The target is protein YIM1 from Saccharomyces cerevisiae.

Target sequence: MSDEIVTNKSVTYVNNTTPVTITSSELDLRSCYQDDEVVIEVHAAALNPIDFITHQLCNSYIFGKYPKTYSRDYSGVIIKAGKDVDNRWKVGDKVNGMYSHIYGERGTLTHYLILNPAKDIPITHMVEVPKDENDPYDDFVYAAAWPLTFGTAFSTLYDFKKDWTSDSKVLVIGASTSVSYAFVHIAKNYFNIGTVVGICSKNSIERNKKLGYDYLVPYDEGSIVENVKKLKQIVLENDKFDMIFDSVGNHDFFPVIDQFLKPKAKNSFYVTIAGNNKANYKNISWRDFVSLSSILKAINPFKKYNWRFGHPYPPNNFIEVGNEMIKKGTYKPPIDSVYEFDQYKEAIDRLMSNRAKGKVVVKMK

Starting binder, a 70-residue minibinder: MSDQREDILFMIMILLSMLGEDIDDALKKLEKNGTMTPEEAEKIKKKVQEPLSALHKEVFELYFEARRKR

Computed backbone of the complex, before any changes:
């Protein structure tokens, strides 16, 4: 009986004027879920910059005055399953996914997550990560680390339904970011894209070479536009790119985009996952996050090339692709650090320092 | 052209979020300069917030419905 009444601790905020804090409640595990829901005992949750940004953008005018649980990435174990839940989801199953609900109270930085596995997608069965003997992290840490970043990268390559080939050429602006890490692995190992060019600092070139980039161009020596132009002349026969992926919010190519990006008729596209140039995270507004000019650029029916904000939301099946790549050893999410639940403030600070090299993960178990 | 419907719905969702910020900022300024009492501002917030939040949610749901059909 006492095992069925549990304390649930969650990291929550109410709106952009309240700090994140721990909220405690009691759950009766016999009755806290609907017939079409599961209860997941959360083992790990990963942090993403969008989690902090969403808190800063959460004005009470749109989103109301109720607690909202931090984080979107999770891994855990199903401990309850309602009678109408599909048989593929059973008590004892290890699962991971991305949970995102702009208006709901639920999120993943919590000890118990209640969701509908038919609606609150993506969710998948956790896979074992291939490890060597010096690998310090368990499978729950790895499983929580990858859904949002992998899904974002996969969606940027998938959503235009491009027919990728070994002749395809892609430019990545910001080769060292967590999303770009996933992007290069998906581009090379899933889509078999022939040429992936990355832009990064000079100091990170040797590290990034190991990730599968065919060429790397520094941003801290001269002009990135001129450096890429030289690269095109020397090794790409002056061919243009099929896609430009911007993980950092760089605008240097826009004035000369027709010299670098193939025309729209070739199903070419420019995708960004950052709005305007990086803003100070502490005081971000919706206008800092997404500019009106970017919106107008996205919806212009006369544009000569496709332009879009990238995001990880369905309808694509990225979560199963990620599982396959992890099982095969063609993708392994990088982990920067792991924190205990009560260290959530330190974890958020590490994330927001812009110094993390890989995912910041919080353990509940 | 189905991609344009998604892009327009995304734009509307973002513009509604910007509008919410602008209304909040305007009401705070009117309170601060004494033109409006806190009680008057709260009444306006209630009348505007609920419809705006409901509309934002409806556009959000339409956006994700359009994506699921791709």
């Amino acid at each position: 009986m006492s095992d069925e009444i549990v304390t649930n601790k969650s990291v929550t905020y109410v709106n952009n004027t309240t700090p994140v804090t721990i909220t405690s409640s009691e759950l009766d595990l016999r009755s806290c879920y609907q017939d079409d829901e599961v209860v997941i005992e959360v083992h790990a949750a990963a942090l993403n910059p969008i989690d902090f940004i969403t808190h800063q953008l959460c004005n009470s005018y749109i989103f109301g005055k109720y607690p909202k649980t931090y984080s979107r990435d999770y891994s855990g174990v199903i401990i309850k399953a309602g009678k109408d839940v599909d048989n593929r989801w059973k008590v004892g199953d290890k699962v991971n996914g991305m949970y995102s609900h702009i208006y709901g109270e639920r999120g993943t930085l919590t000890h118990y997550l209640i969701l509908n596995p038919a609606k609150d997608i993506p969710i998948t069965h956790m896979v074992e990560v291939p490890k060597d003997e010096n690998d310090p992290y368990d499978d729950f840490v790895y499983a929580a680390a990858w859904p949002l970043t992998f899904g974002t990268a996969f969606s940027t390559l998938y959503d235009f339904k491009k027919d990728w080939t070994s002749d395809s050429k892609v430019l990545v602006i910001g080769a060292s970011t967590s999303v770009s890490y996933a992007f290069v692995h998906i581009a090379k190992n899933y889509f078999n894209i022939g040429t992936v060019v990355g832009i990064c600092s000079k100091n990170s070139i040797e590290r990034n070479k190991k990730l599968g980039y065919d060429y790397l161009v520094p941003y801290d020596e001269g002009s990135i536009v001129e450096n890429v132009k030289k690269l095109k002349q020397i090794v790409l026969e002056n061919d243009k790119f099929d896609m430009i992926f911007d993980s950092v919010g760089n605008h240097d190519f826009f004035p000369v985009i027709d010299q670098f990006l193939k025309p729209k008729a070739k199903n070419s596209f420019y995708v960004t996952i950052a709005g305007n140039n990086k803003a100070n995270y502490k005081n971000i507004s919706w206008r800092d996050f997404v500019s009106l000019s970017s919106i107008l650029k996205a919806i212009n029916p006369f544009k000569k090339y496709n332009w879009r904000f990238g995001h990880p939301y369905p309808p694509n099946n990225f979560i199963e692709v990620g599982n396959e790549m992890i099982k095969k050893g063609t993708y392994k999410p990088p982990i920067d650090s792991v924190y205990e639940f009560d260290q959530y403030k330190e974890a958020i600070d590490r994330l927001m320092s812009n110094r993390a090299k890989g995912k910041v993960v919080v353990k509940m178990k | 052209m189905s991609d344009q419907r998604e892009d327009i719905l995304f734009m509307i969702m973002i513009l509604l979020s910007m509008l919410g910020e602008d209304i909040d900022d305007a009401l705070k300024k009117l309170e601060k300069n004494g033109t409006m009492t806190p009680e008057e501002a709260e009444k306006i917030k209630k009348k505007v917030q609920e419809p705006l939040s409901a509309l934002h949610k409806e556009v959000f749901e339409l956006y994700f419905e359009a994506r699921r059909k791709r």

Every structure here is a model, and every effect on binding is a computed estimate that no experiment has tested.

## G20A + F60Y

We begin on the starting design, where G20, in the binder's first helix, grazes target N59 and Y61, and F60, in the second, rests against target I102. The predicted effect of G20A + F60Y is positive, so this variant becomes our template, the design we build on and compare against.

A20 now meets target I62, while Y60 hydrogen-bonds to the backbone of I102 and also lies against Y103 and Y313. Alanine suits a helix better than glycine, and tyrosine adds a hydroxyl while keeping the ring. Either could explain the gain.

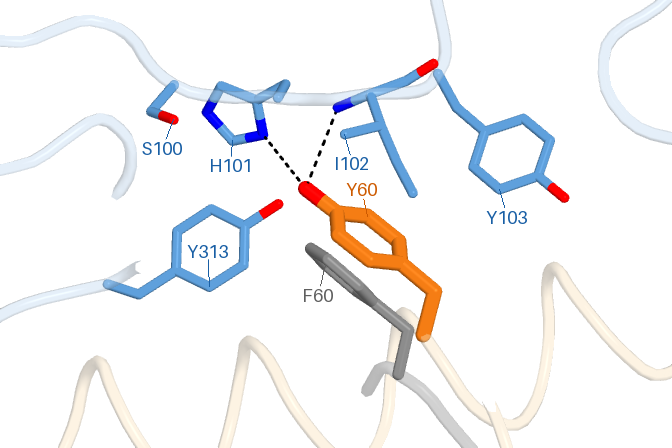
Binder swap F60Y near target I102, Y103 and Y313, with the old side chain gray, the new one orange and target residues blue. Here and below, any dashes link polar atoms that lie close in one sampled model; the discussion ignores those that don't recur across predictions.

## M11I + K45Y + Q49H

Binder M11 touches target I295 and I299. On the second helix, K45 and Q49 both lean on target Y61, and Q49 hydrogen-bonds to the backbone of S60. Together, these swaps are computed to be favorable, and they all enter the template.

I11 keeps only I295. Y45 spreads across target S60, Y61 and K65 and bonds to the S60 backbone, while H49 bonds to the backbone of S60 and Y61. Binder E21 and E42 also gain salt bridges to target R287 and K65, respectively. Rings with polar groups plausibly suit this loop, which offers both surface to cover and backbone to bond with.

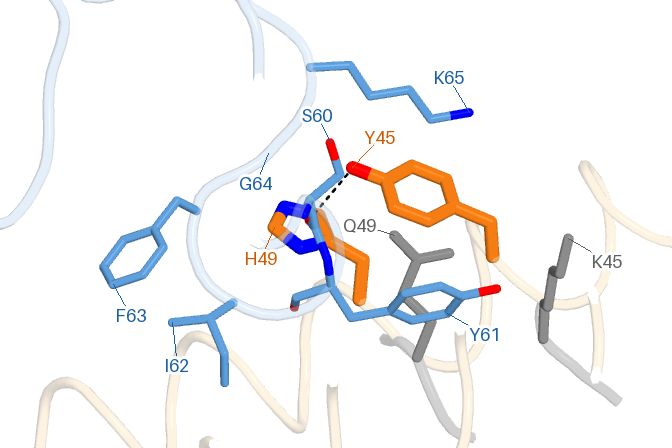
Binder swaps K45Y and Q49H beside target S60, Y61 and K65.

## M18I + H56Y

Binder M18 sits against target W286 and R287, while H56 contacts target I62 and F63 and hydrogen-bonds to Y103. The pair is predicted to be neutral, and the template stands.

I18 keeps the same partners. Y56 adds packing on target I102 and Y103 but gives up the hydrogen bond, so gains and losses may simply cancel.

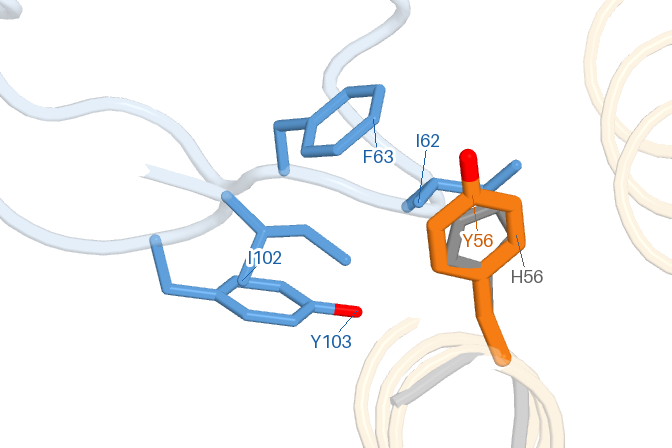
Binder swap H56Y among target I62, F63, I102 and Y103.

## D22Y + L52N

Binder D22 forms a salt bridge with target R287, and L52 nestles against target I62. The calculation strongly disfavors this variant.

Y22 only brushes R287, N52 finds no lasting partner, and binder I23 and D24 come away from target Y61. Removing both a charge pair and a hydrophobic contact probably loosens this end of the interface.

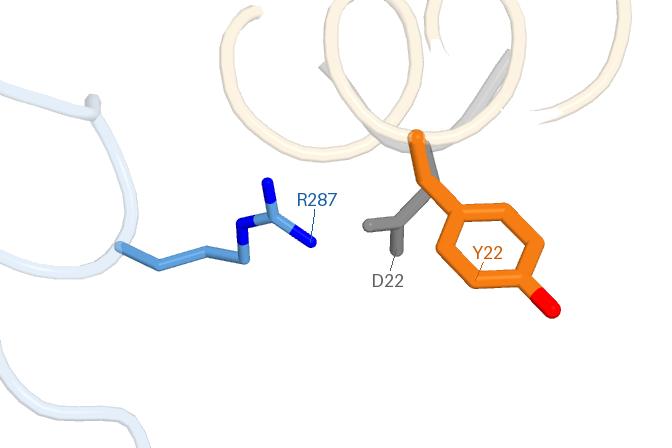
Binder swap D22Y near target R287, with the old binder superimposed on the new pose.

## D3N + A20Q

Near the binder's N-terminus, D3 pairs with target R308; farther along, A20 touches target I62. These swaps are predicted to be highly damaging.

N3 trades its salt bridge for contact with target F160 and a hydrogen bond to the D159 backbone. Q20 still reaches I62, but its neighbor I23 loses target Y61, and binder E21 and E42 lose their salt bridges. Glutamine may be too bulky for position 20, though we cannot separate its effect from that of D3N.

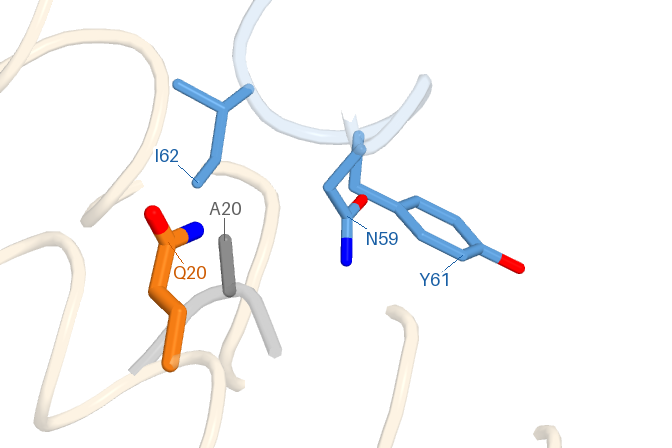
Binder swap A20Q next to target N59, Y61 and I62.

## Q4M + I23V + K28M

Binder Q4 lies at the fringe of target A298 and I299, K28 skims target T17, and I23 presses on target Y61. Here the predicted effect is strongly negative.

The model yields no reliable binding arrangement, so we have no new contacts to read. Shortening I23, the only firmly engaged residue of the three, is a possible but unproven cause.

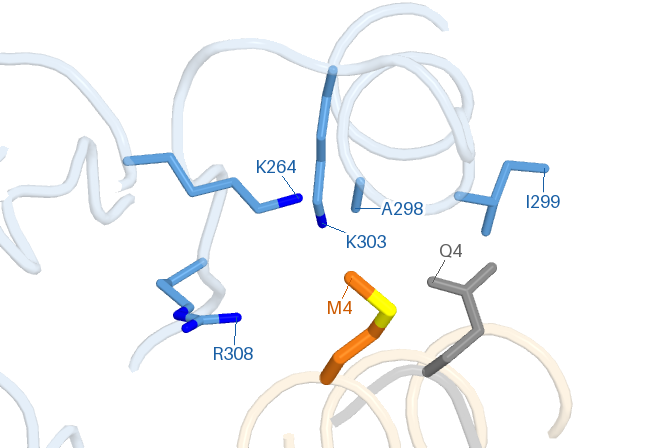
Binder swap Q4M, shown with target A298, I299 and R308.

## E21P + Y60K

Binder E21 lies against target S285 and W286, hydrogen-bonds to S285 and the W286 backbone, and pairs with R287. Binder Y60 covers target I102 and Y103. This combination is computed to be very unfavorable.

P21 makes only glancing contact with target N59 and W286, and K60 retains just Y103. Proline cannot replace glutamate's polar bonds and tends to disrupt a helix, while lysine lacks the ring, so both swaps probably cost something.

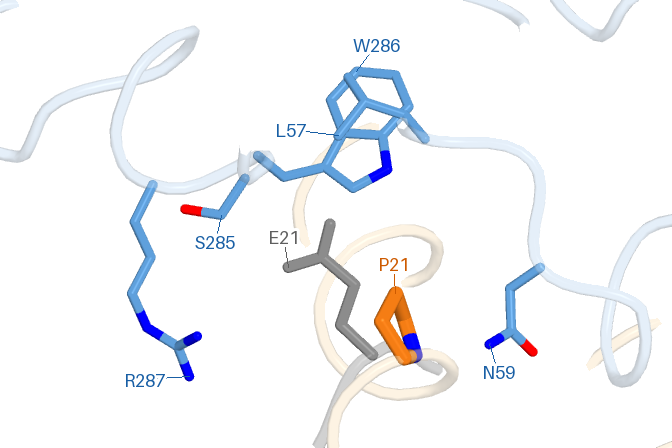
Binder swap E21P near target N59, S285, W286 and R287.

## I14K + D24T

Binder I14 fits against target W286 and V290, and D24 hydrogen-bonds to target N59 while touching Y61. The variant is predicted to be severely deleterious.

Yet both new residues keep those contacts, and K14 even bonds to the backbone of target F289. Binder E21 does lose its bridge to target R287, but that also happens in the neutral M18I + H56Y variant. The contacts leave the drop largely unexplained; the cost of burying a charge on a hydrophobic patch is one possibility.

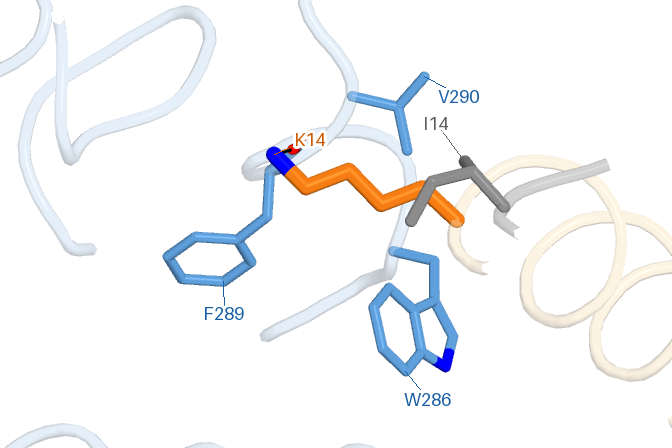
Binder swap I14K against target W286, F289 and V290.

## Q4E + A20I + H56D

Binder Q4 is marginal, near target A298 and I299. A20 and H56 both touch target I62, and H56 also engages F63 and Y103. The set is heavily disfavored by the calculation.

The binder shifts on the target. E4 only grazes target R308, I20 leaves I62, and D56 keeps I62 alone, while binder I23 and D24 lose target Y61. Extra bulk at position 20 again looks suspect, as does a carboxylate facing hydrophobic and aromatic residues.

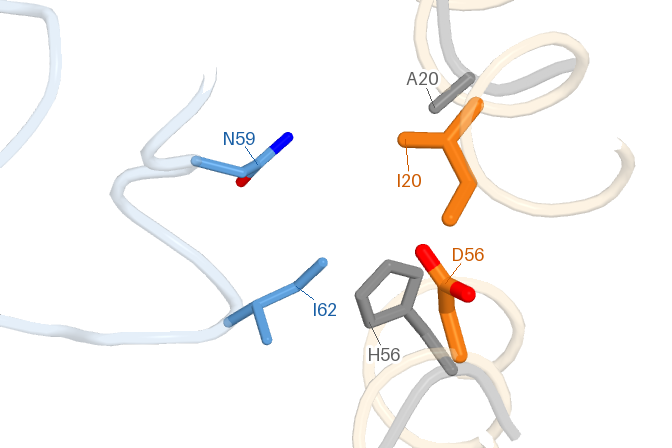
Binder swaps A20I and H56D near target N59 and I62, with the old binder superimposed on the new pose.

## D24I + V48K

Binder D24 and V48 contact target Y61 from different helices, and D24 also bonds to N59. Changing them has a large negative predicted effect.

I24 stays on Y61 but cannot make the hydrogen bond, and K48 hardly reaches the ring. Lysine probably replaces a compact hydrophobic contact poorly. Since the D24T variant keeps the N59 bond and fares badly too, that bond alone is no guarantee.

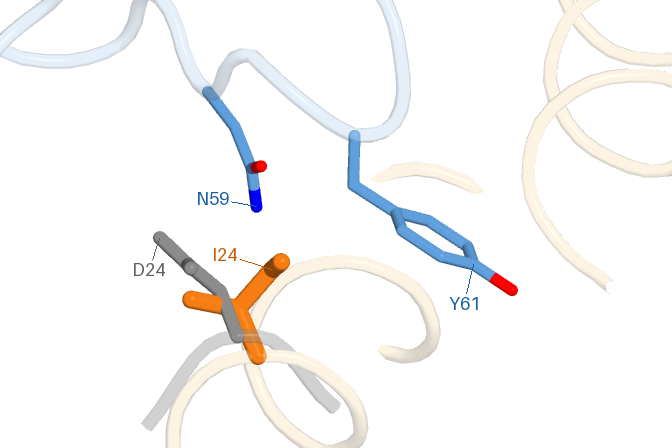
Binder swap D24I beside target N59 and Y61.

## I8L + E21Y

Binder I8 just reaches target I299, while E21 holds its polar network with target S285, W286 and R287. The result is computed to be unfavorable.

L8 settles onto I299 and Y21 rests on W286, but the hydrogen bonds and salt bridge at position 21 are gone. As with proline, the likely lesson is that this loop prefers a carboxylate.

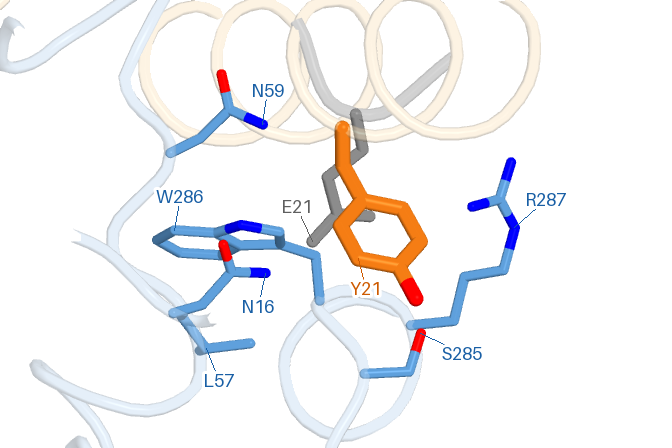
Binder swap E21Y near target S285, W286 and R287.

## I11F + S53F

Binder I11 touches target I295, and S53 lies against target I62 and hydrogen-bonds to its backbone. The two swaps are predicted to be deleterious.

F11 spreads over target L292, I295, L296 and I299, and F53 over I62, F63 and Y103. However, the serine's bond disappears, as do the salt bridges from binder D3 and E21. The larger rings may gain surface at the expense of polar fit.

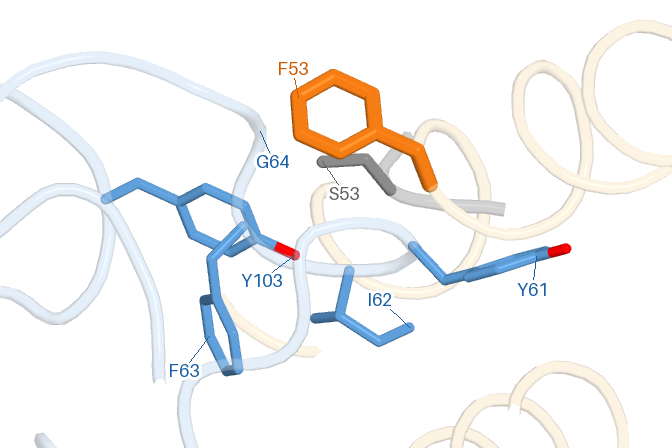
Binder swap S53F near target I62, F63 and Y103.

## F10Y + K57N

Binder F10 rests on target F309, while K57 lies along target Y103 and bonds to it through its own backbone. The calculation finds this pair strongly unfavorable.

No dependable complex emerges, so contacts cannot tell us why. The added hydroxyl may fit poorly near F309, or asparagine may be too short to cover Y103.

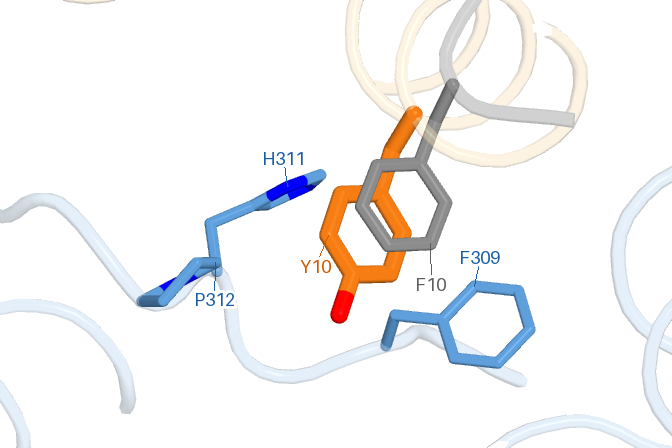
Binder swap F10Y, shown with target F309, H311 and P312.

## D3Y + S17Q

Binder D3 has its salt bridge to target R308, and S17 touches target W286. This variant is predicted to be advantageous and becomes the template.

Y3 lies against target F160 and R308, and Q17 keeps W286 while extending to I62 and F63. Glutamine's length probably lets it span two target patches. The D3N variant also reaches F160 yet does poorly, so any benefit at position 3 may depend on the ring, although neither variant changes that position alone.

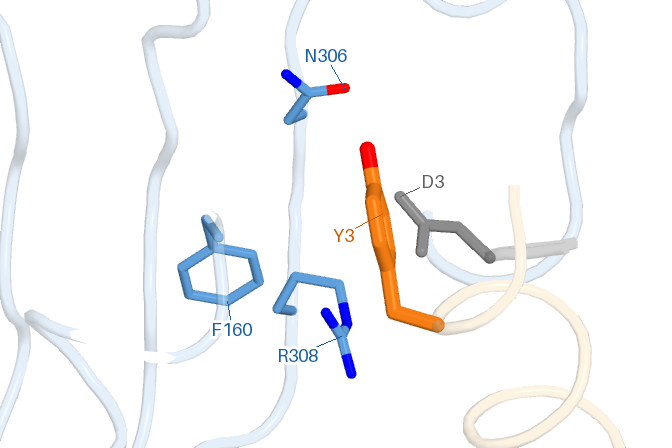
Binder swap D3Y beside target F160 and R308.

## M18I + L27D

In this template, binder M18 contacts target W286, R287 and V290, and L27 leans on target Y61. The predicted effect is negative, and we keep the template.

I18 loses V290. D27 exchanges packing for a hydrogen bond to Y61, while binder D24 loses its bond to target N59. Because M18I appears tolerated alongside H56Y, suspicion falls more on L27D, though the template has changed since then.

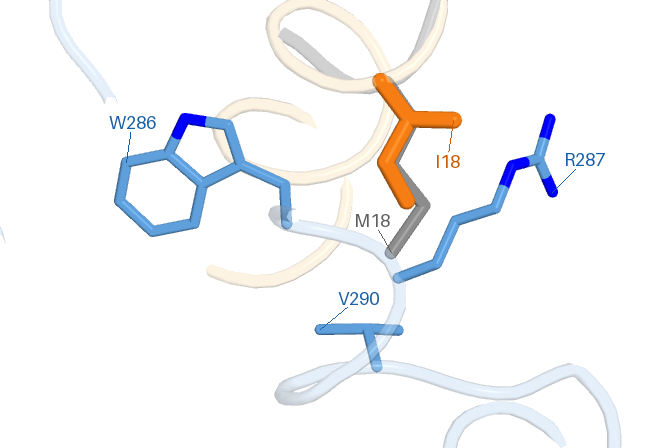
Binder swap M18I against target W286, R287 and V290.

## What the target wants

The best design overall carries D3Y + M11I + S17Q + G20A + K45Y + Q49H + F60Y. It is predicted to be far more favorable than the start, with a confidently modeled interface.

Final binder: MSYQREDILFIIMILLQMLAEDIDDALKKLEKNGTMTPEEAEKIYKKVHEPLSALHKEVYELYFEARRKR

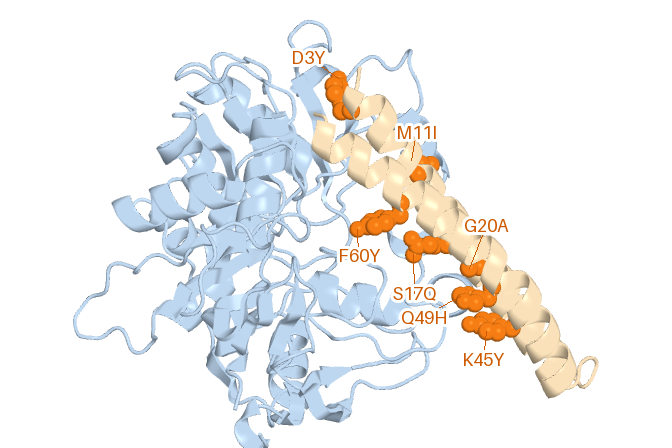
The final complex, with the target pale blue, the binder pale orange and side chains that differ from the start as orange spheres.

Since the swaps always come in groups, these preferences are inferences. Around target Y61 and I62, the predictions favor hydrophobic binder residues at 23, 27, 48 and 52, a small alanine at 20, and aspartate at 24. Binder Y45, H49 and S53 supply hydrogen bonds to that loop's backbone. Beside target I102 and Y103, rings with polar groups are favored at binder positions 56 and 60.

Along the binder's first helix, the models favor hydrophobic side chains at 10, 11, 14 and 18, facing target W286, V290, I295 and F309. Acids at 21 and 22 complement target R287, glutamine at 17 links W286 to I62 and F63, and tyrosine at 3 covers F160 and R308. The predictions argue against bulk at 20, charges in the hydrophobic contacts, removing the acids near R287, and large rings that add surface while displacing polar bonds.